# A nanobody against a DUF4440 protein from Actinomycetes

An arginine on a surface loop marked the binding site on this DUF4440 domain-containing protein from Actinomycetes. Arginine can offer a partner a charged tip, an aliphatic stem and, in a loop, an exposed backbone. The site also included a nonpolar patch and a second arginine on a helix.

Target sequence: MSATDLDEFTQLYERHVGFVRTGDMRSALADMAPDRLPTVFDGVDVPRSPVERAEIVNVYADGDRRVGEAVYHLASGPLGLRSTWELREGRWLATGLENFSPDPGSASTSPGTGAPS

Starting nanobody: EVQLVESGGGVVQPGGSLRLSCAASGFTINVYYMYWYRQAAGIERELIASIYRSFFIMYVDSVKGRFTISRDNSENTMYLQMNSLRAEDTGLYYCAAENARLLDIPGDAYWGQGTLVTVSS

The predicted pose of the binder on its target:
Amino acid sequence: MSATDLDEFTQLYERHVGFVRTGDMRSALADMAPDRLPTVFDGVDVPRSPVERAEIVNVYADGDRRVGEAVYHLASGPLGLRSTWELREGRWLATGLENFSPDPGSASTSPGTGAPS
Amino acid sequence: EVQLVESGGGVVQPGGSLRLSCAASGFTINVYYMYWYRQAAGIERELIASIYRSFFIMYVDSVKGRFTISRDNSENTMYLQMNSLRAEDTGLYYCAAENARLLDIPGDAYWGQGTLVTVSS
Repeated sequence: MSATDLDEFTQLYERHVGFVRTGDMRSALADMAPDRLPTVFDGVDVPRSPVERAEIVNVYADGDRRVGEAVYHLASGPLGLRSTWELREGRWLATGLENFSPDPGSASTSPGTGAPS
Repeated sequence: EVQLVESGGGVVQPGGSLRLSCAASGFTINVYYMYWYRQAAGIERELIASIYRSFFIMYVDSVKGRFTISRDNSENTMYLQMNSLRAEDTGLYYCAAENARLLDIPGDAYWGQGTLVTVSS
């Protein structure tokens, strides 16, 4: 795998996260593999309200796949989304989604809100 | 044949309400990305609200809190409830639909012919 391929994916992923951050869900959906659209959201929490800010917390290769991890900060709290991407006919398309629990440091926490329970 | 038909437009005073309908035939709306656009005289058509399934709902700031997009899959119809109407809401309102599997294909949206909303005091 060349550094150019990873750089190209990283730029695409940054653009994808930008679509979600700005509420351009049509463009975000267009980055997803068409054959996966019927099921890819099953059991996955997605942004349902405006995103106040977004953070890319990880981008890496997993064999032939690429993985992007972002935290979207909504009024309701942080939402971690990990997407798995495959190269299909010269284009990276997201084929899977799952939630993850954001690192407490990546979530915008108020002082004194670290109470247990 | 694919068809989108808007209805519910009319003349209303400021502060009033209207409910627009967009009835679809030739496809089922439940898996389409659905939109409301409006076009005031001399202005480019603008997206004002969109809906995909039950979870991607978007409004532009100028209508947020006043307009509600919804859909009824059993009636194959999308709605726009417009409350607290203002003179600036006057325009031709269009619904549009895109197959979510073909979003990267330019010009592949279905459009209705529009319904006129006039808000005048």

Every statement about binding was inferred from predicted structures; nothing was measured. Each mutant was built from, and compared with, the best design up to that point, called the reference. Numbering is sequential along each chain and follows no antibody scheme.

At the start, the nanobody's CDR2 laid Tyr52, Phe55 and Phe56 across target Met25, Leu29, Phe41, Val46 and the loop arginine, Arg48. Tyr33 of CDR1, with Glu98 and Leu103 of CDR3, met the target's helical arginine, Arg26.

## Ser54 to Gly, Phe55 to Val, Arg101 to Gly

This mutant ranked far below the starting design and could not be placed reliably on the target. In CDR2, Phe55 had rested against target Phe41 and Arg48, and Ser54 had grazed the latter. In CDR3, Arg101 had lain on target Pro34. Shortening all three probably removed packing surface and loosened both loops.

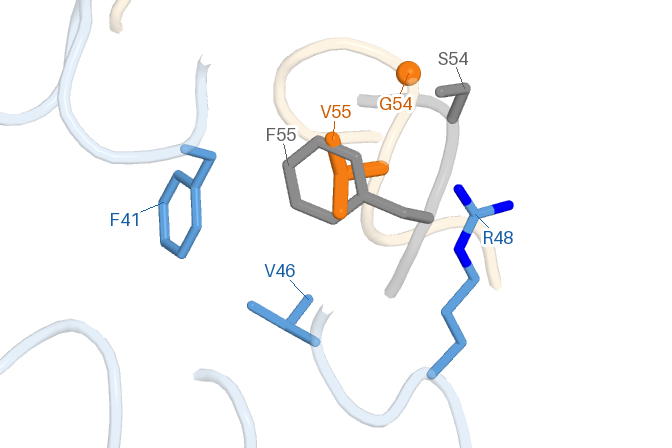
Phe55 to Val and Ser54 to Gly near target Phe41, Val46 and Arg48, with old side chains gray, new ones orange and target residues blue. Only one of the repeated predictions is pictured each time, with dashes for its possible hydrogen bonds; only those that persist from model to model count as bonds in the text.

## Val31 to Asn, Asp104 to Asn

Computed binding went up, and this pair became part of the reference. In CDR1, Asn31 brushed target Leu37, where valine had found no steady partner. In CDR3, Asn104 exchanged aspartate's salt bridge to target Arg91 for packing against that residue and Ala30, while binder Leu103 lost its backbone hydrogen bond to target Arg26. These contacts did not readily explain the gain.

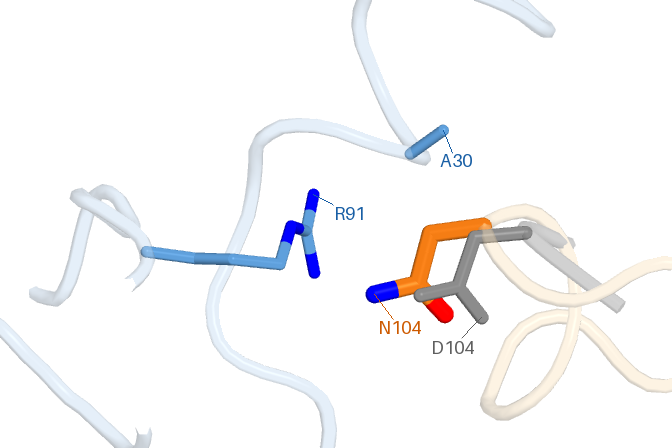
Asp104 to Asn beside target Ala30 and Arg91.

## Tyr33 to Ile, Phe56 to Gly, Asn104 to Asp

The mutant outperformed the reference in silico, and all three substitutions were carried forward. Phe56 had covered target Met25, Phe41 and Val46; Gly56 instead formed a backbone-to-backbone hydrogen bond with target Arg48. Binder Tyr52 now reached target Met25 and Phe41, and binder Arg53 also met Phe41. Removing the ring may have let CDR2 settle closer, with neighbors taking over the nonpolar patch. Ile33 kept tyrosine's contacts with target Arg26 and Leu29, and the restored Asp104 had no steady partner. No substitution could be credited alone.

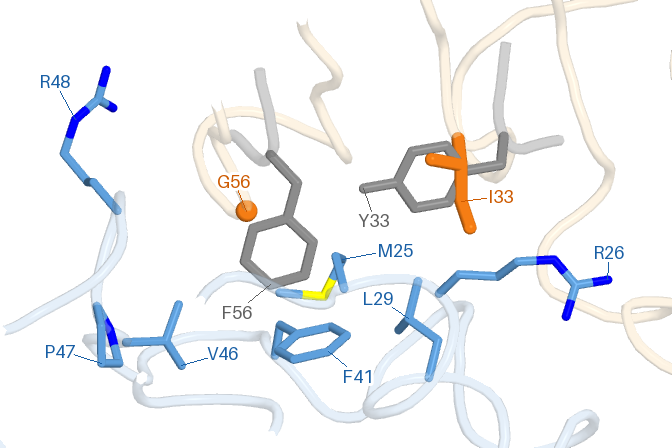
Phe56 to Gly and Tyr33 to Ile among target Met25, Arg26, Leu29, Phe41 and Arg48.

## Tyr52 to Phe, Phe55 to Gly, Ile57 to Thr

Predicted binding was greatly reduced, and no dependable complex emerged. Tyr52 and Phe55 had together covered the target's nonpolar patch, while the backbone of Ile57 bonded to that of target Arg48. Deleting the Phe55 ring was the most drastic of these CDR2 changes, though the lost tyrosine hydroxyl or the threonine may also have mattered.

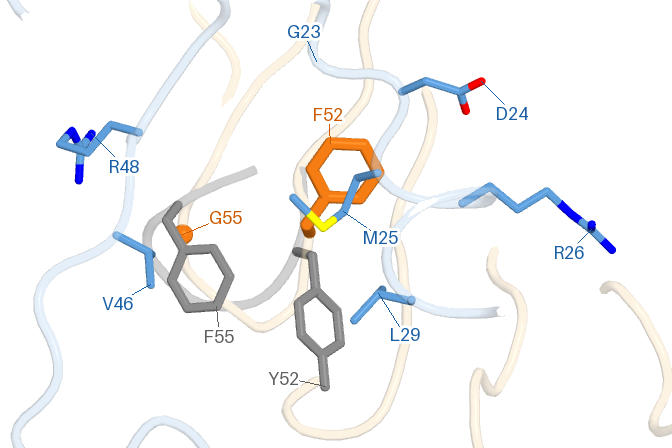
Tyr52 to Phe and Phe55 to Gly, overlaid on the reference pose near target Met25, Leu29 and Val46.

## Ile33 to Asp, Tyr35 to Glu, Ala100 to Phe

These substitutions were predicted to be very harmful, leaving the nanobody's position uncertain. Ile33 had leaned on target Arg26 and Leu29, Tyr35 had grazed that arginine, and Ala100 had sat lightly against target Leu29 and Leu37. Acids near an arginine might seem attractive, but burying one beside leucine costs hydration, and phenylalanine may have crowded CDR3.

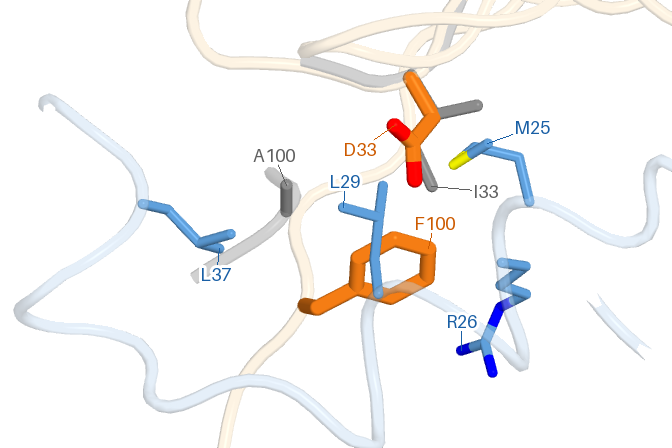
Ala100 to Phe and Ile33 to Asp, overlaid on the reference pose near target Arg26, Leu29 and Leu37.

## Tyr35 to Glu, Ala100 to Val

The pair ranked far lower. Glu35 only skimmed target Arg26, as tyrosine had, and formed no salt bridge. Val100 pressed more fully on target Leu37, but binder Arg101 lost its hydrogen bond to the backbone of target Pro34, and binder Leu103 left target Ala30. The branched valine may have displaced CDR3, although its effect was not separated from the glutamate's.

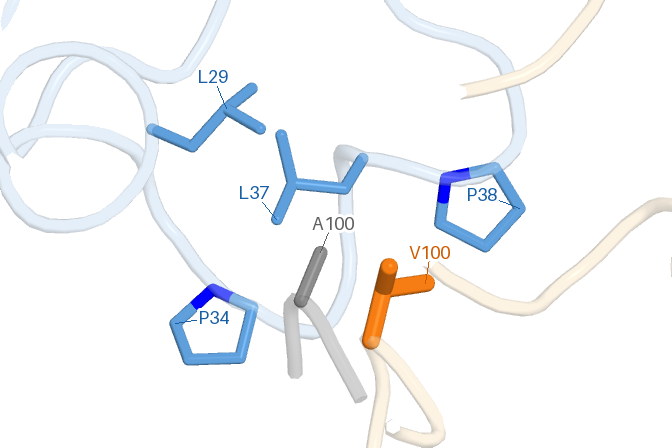
Ala100 to Val beside target Leu29, Pro34 and Leu37.

## Ser54 to Pro, Glu98 to Ile

Computed binding fell steeply, without a trustworthy model of the complex. Ser54 had hydrogen-bonded through its backbone to target Arg48, and Glu98 had formed a salt bridge with target Arg26. Isoleucine could not supply that charge, and proline, which restricts the backbone and lacks an amide hydrogen, may have distorted CDR2.

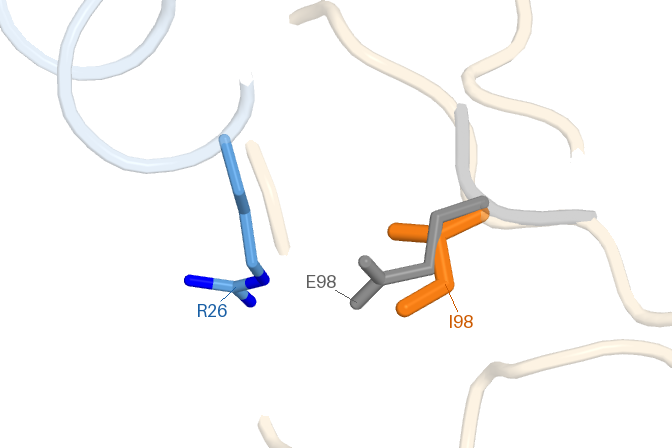
Glu98 to Ile, overlaid on the reference pose beside target Arg26.

## Asn31 to Val, Leu103 to Gln

This mutant underperformed in silico by a wide margin. Val31 gave up faint contacts with target Leu37 and Pro38. Gln103 hydrogen-bonded to target Arg26, including its backbone, but lost leucine's packing against target Leu29 and Ala30. Polar bonds apparently did not repay the uncovering of this nonpolar helix face, though the CDR1 change may have shared the cost.

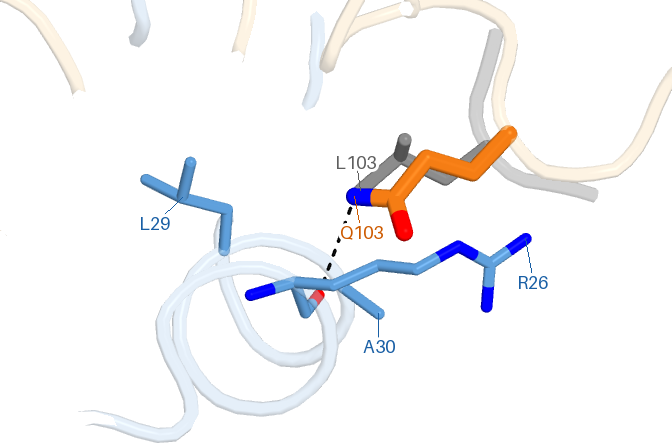
Leu103 to Gln against target Arg26, Leu29 and Ala30.

## Asn31 to Val, Tyr52 to Lys, Gly56 to Leu

The combination ranked much lower and yielded no credible binding geometry. Lysine put a charge where Tyr52 had covered target Met25, Leu29 and Phe41. Leucine may have disturbed the close backbone approach of Gly56 to target Arg48, while Val31 replaced a residue at the fringe of the interface.

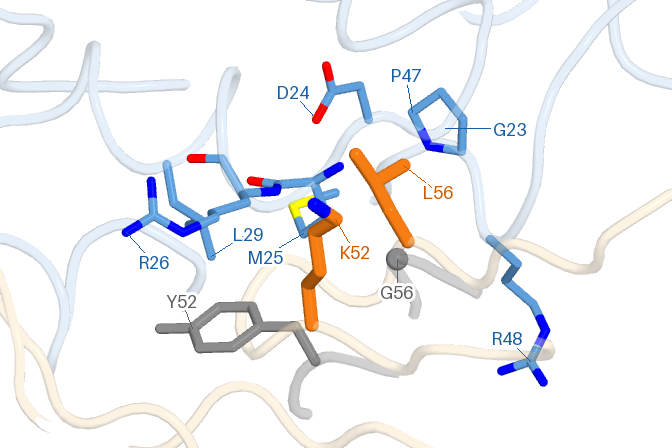
Tyr52 to Lys and Gly56 to Leu, overlaid on the reference pose near target Met25, Leu29 and Arg48.

## Ile57 to Leu, Glu98 to Trp, Leu103 to Trp

Predicted binding dropped sharply, and the arrangement of the partners was unresolved. Glu98 and Leu103 had both engaged target Arg26; the tryptophans removed the complementary charge and probably overfilled the space along the helix. Leucine could in principle have kept the backbone bond from Ile57 to target Arg48.

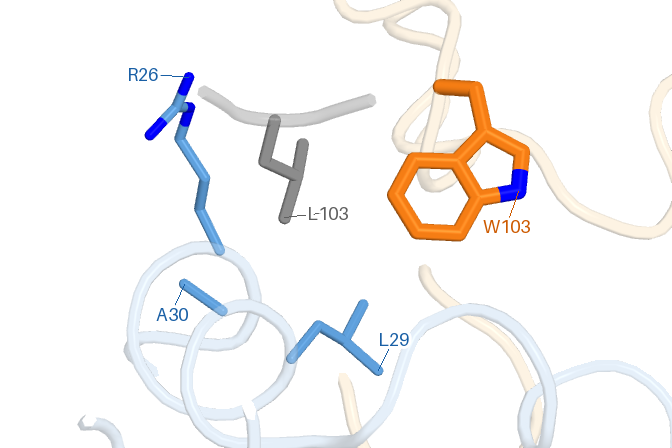
Leu103 to Trp, overlaid on the reference pose at target Arg26, Leu29 and Ala30.

## Ile33 to Trp, Arg53 to Leu, Ser54 to Val

Together these were predicted to be strongly harmful, with no reliable placement. Arg53 had hydrogen-bonded to the backbone of target Leu37, which a leucine side chain cannot do. Valine added branching where Ser54 approached target Arg48. Position 33 had accommodated both tyrosine and isoleucine against the target helix, but tryptophan may have been too broad.

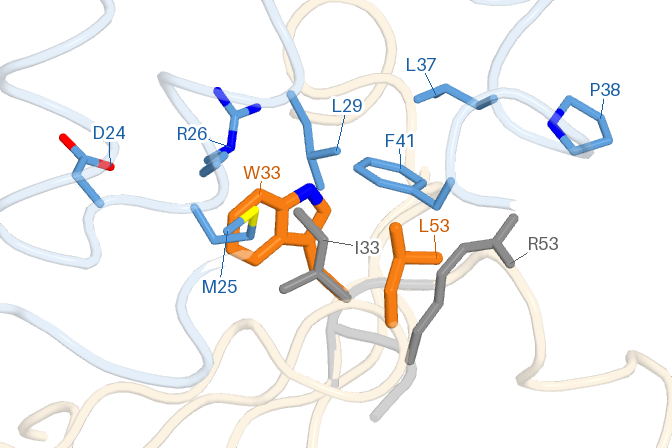
Ile33 to Trp and Arg53 to Leu, overlaid on the reference pose near target Arg26, Leu37 and Phe41.

## Ile57 to Trp, Ala100 to Met

The mutant ranked far behind the reference. In place of isoleucine's backbone bond, Trp57 spread over target Gly23, Pro47, Arg48 and Ser49, while Met100 bore on target Leu29, which alanine had only grazed. The nanobody shifted, however: its Tyr52 left target Met25 and Phe41, and its Arg53 lost the bond to target Leu37. New packing at the edge seemed to come at the expense of the center.

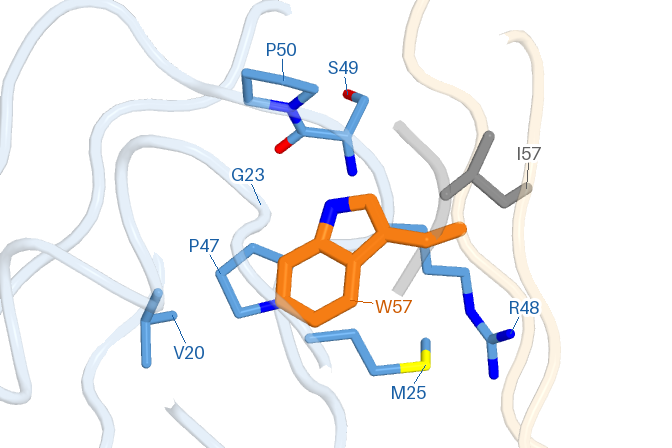
Ile57 to Trp beside target Gly23, Pro47, Arg48 and Ser49.

## Asn31 to Tyr, Ser54 to Glu, Ile57 to Tyr

Computed binding went down markedly. Neither Tyr31 nor Glu54 found a steady partner, and Tyr57 merely brushed target Arg48, so the backbone bonds from positions 54 and 57 were gone. Binder Tyr52 and Arg53 also left target Phe41, and binder Phe55 left target Met25, suggesting that CDR2 had loosened broadly.

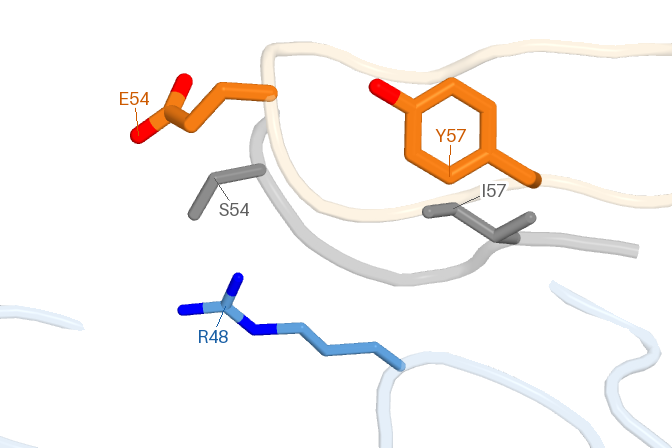
Ile57 to Tyr and Ser54 to Glu around target Arg48.

## Tyr52 to Val, Ile57 to Glu

This CDR2 pair heavily underperformed in silico and gave no convincing complex. Valine was probably too short to span target Met25, Leu29 and Phe41 as Tyr52 had. Ile57 had met target Arg48 through its backbone, so an acidic side chain there was not assured of reaching the arginine's charge.

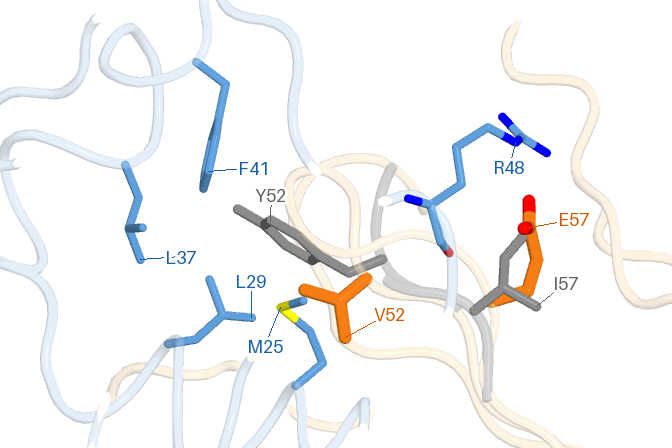
Tyr52 to Val and Ile57 to Glu, overlaid on the reference pose near target Met25, Phe41 and Arg48.

## Arg53 to Val, Gly56 to Tyr, Glu98 to Lys

Predicted binding was severely reduced, and no pose could be trusted. Lysine reversed the charge facing target Arg26, likely turning attraction into repulsion. Valine could not reproduce the bond from Arg53 to target Leu37. Tyrosine may have hindered the backbone approach at position 56, although earlier designs had accommodated a ring there.

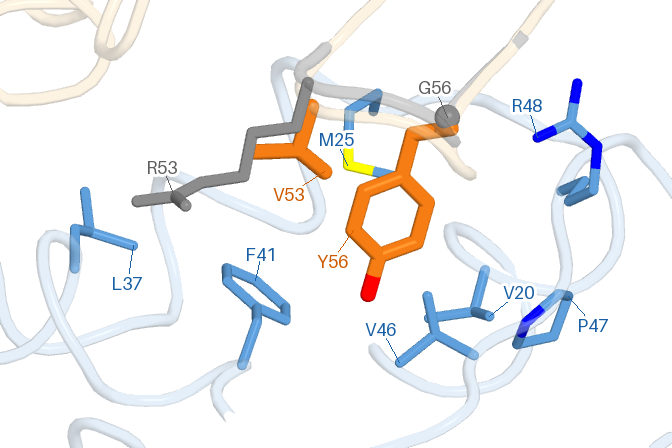
Gly56 to Tyr and Arg53 to Val, overlaid on the reference pose near target Leu37, Phe41 and Arg48.

## Arg53 to Tyr, Phe55 to Met, Met58 to Thr

A far lower rank followed, with the binding mode undetermined. Phe55 had nestled among target Met25, Phe41, Val46 and Arg48, and flexible methionine may have been a poor substitute for its flat ring. The side chains that had bonded to target Leu37 (Arg53) and rested on target Gly23 (Met58) were replaced too, so the cause remained open.

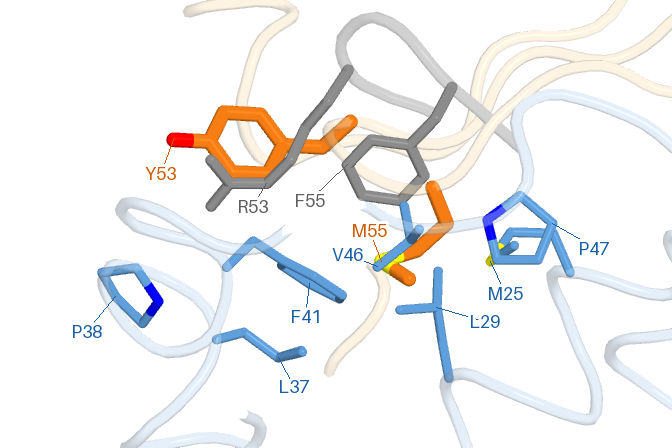
Phe55 to Met and Arg53 to Tyr, overlaid on the reference pose near target Met25, Leu37 and Phe41.

## Asn31 to Leu, Tyr52 to Val, Arg101 to Ile

These aliphatic replacements were predicted to be highly harmful, and the complex was poorly defined. Valine again removed the Tyr52 ring from the nonpolar patch, and isoleucine could not replace the hydrogen bond from Arg101 to the backbone of target Pro34. Asn31 had made only glancing contacts. Hydrophobicity apparently could not stand in for shape and polar pairing.

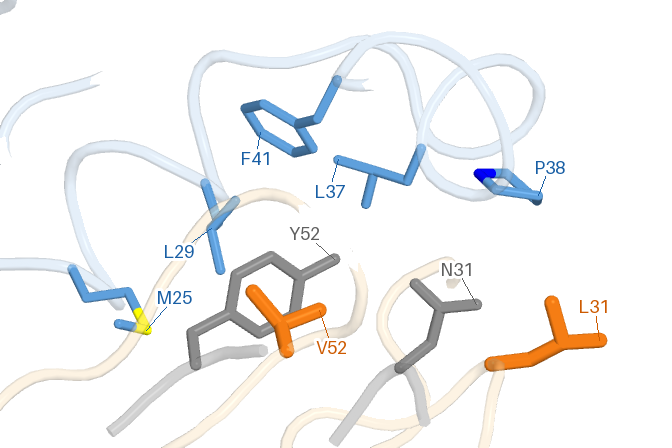
Tyr52 to Val and Asn31 to Leu near target Met25, Leu29, Leu37 and Phe41.

## Ser54 to Asp, Ile57 to Thr, Met58 to Asn

This mutant ranked lower, though not drastically. Asp54 and Thr57 kept their backbone bonds to target Arg48, and Asn58 replaced methionine's packing on target Gly23 with a hydrogen bond to its backbone. Yet binder Gly56 lost its bond to target Arg48, and binder Arg53 and Phe55 parted from target Phe41 and Met25, respectively. The small polar residues seemed to preserve the loop's general placement while loosening its fit.

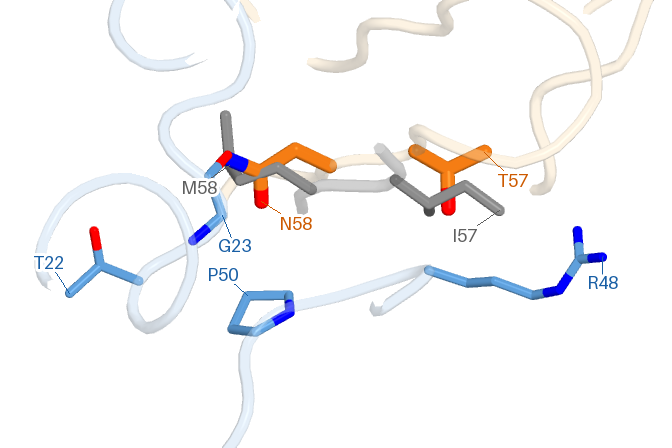
Ile57 to Thr and Met58 to Asn beside target Thr22, Gly23 and Arg48.

## Arg53 to Phe, Glu98 to Asp

Computed binding went far down, leaving no reliable structure to inspect. Phenylalanine lacked the donor groups with which Arg53 had reached the backbone of target Leu37. Aspartate kept the charge of Glu98 but, being one methylene shorter, may have fallen short of target Arg26. Either change could have been responsible.

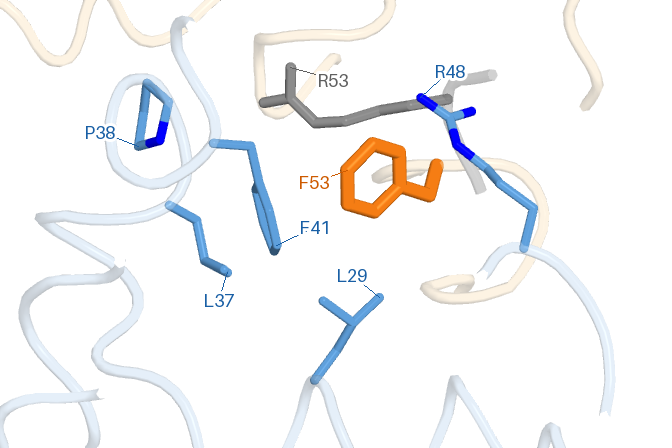
Arg53 to Phe, overlaid on the reference pose near target Leu37, Pro38 and Phe41.

## The highest-ranked design

The best design was the mutant combining Tyr33 to Ile, Phe56 to Gly and Asn104 to Asp with the inherited Val31 to Asn. Because position 104 had reverted, it differed from the start only at Asn31, Ile33 and Gly56. It ranked far above the start, and its interface was predicted with moderate confidence.

Its sequence: EVQLVESGGGVVQPGGSLRLSCAASGFTINNYIMYWYRQAAGIERELIASIYRSFGIMYVDSVKGRFTISRDNSENTMYLQMNSLRAEDTGLYYCAAENARLLDIPGDAYWGQGTLVTVSS

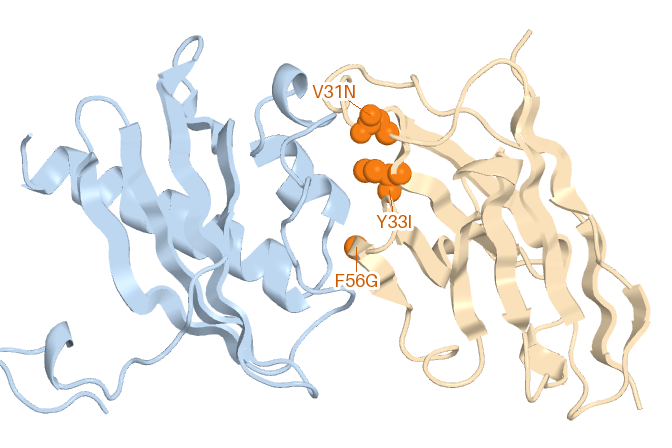
The whole complex, with the target pale blue, the nanobody pale orange and side chains that differ from the start as orange spheres.

## What the predictions favored

Since substitutions always came in groups, preferences at single positions remained inferences. In CDR2, the predictions favored aromatic rings at 52 and 55 over the target's Met25, Leu29, Phe41 and Val46, and a long hydrogen-bond donor at 53 to reach the backbone of target Leu37. Target Arg48 was best engaged through the binder's backbone, with a small Ser54, glycine at 56 and isoleucine at 57, while binder Met58 covered target Gly23.

Target Arg26 called for side chains instead: glutamate at binder position 98 for the salt bridge, and medium aliphatic residues at 33 and 103 that also covered target Leu29. A small Ala100 and an Arg101 bonded to the backbone of target Pro34 completed the CDR3 fit.

The predictions disfavored designs that shrank the rings at 52 and 55, altered Arg53 or Glu98, enlarged positions 57 or 100, or added acids in CDR1 and CDR2 near the target's arginines. New contacts at the rim did not pay when the packing on the nonpolar center was lost.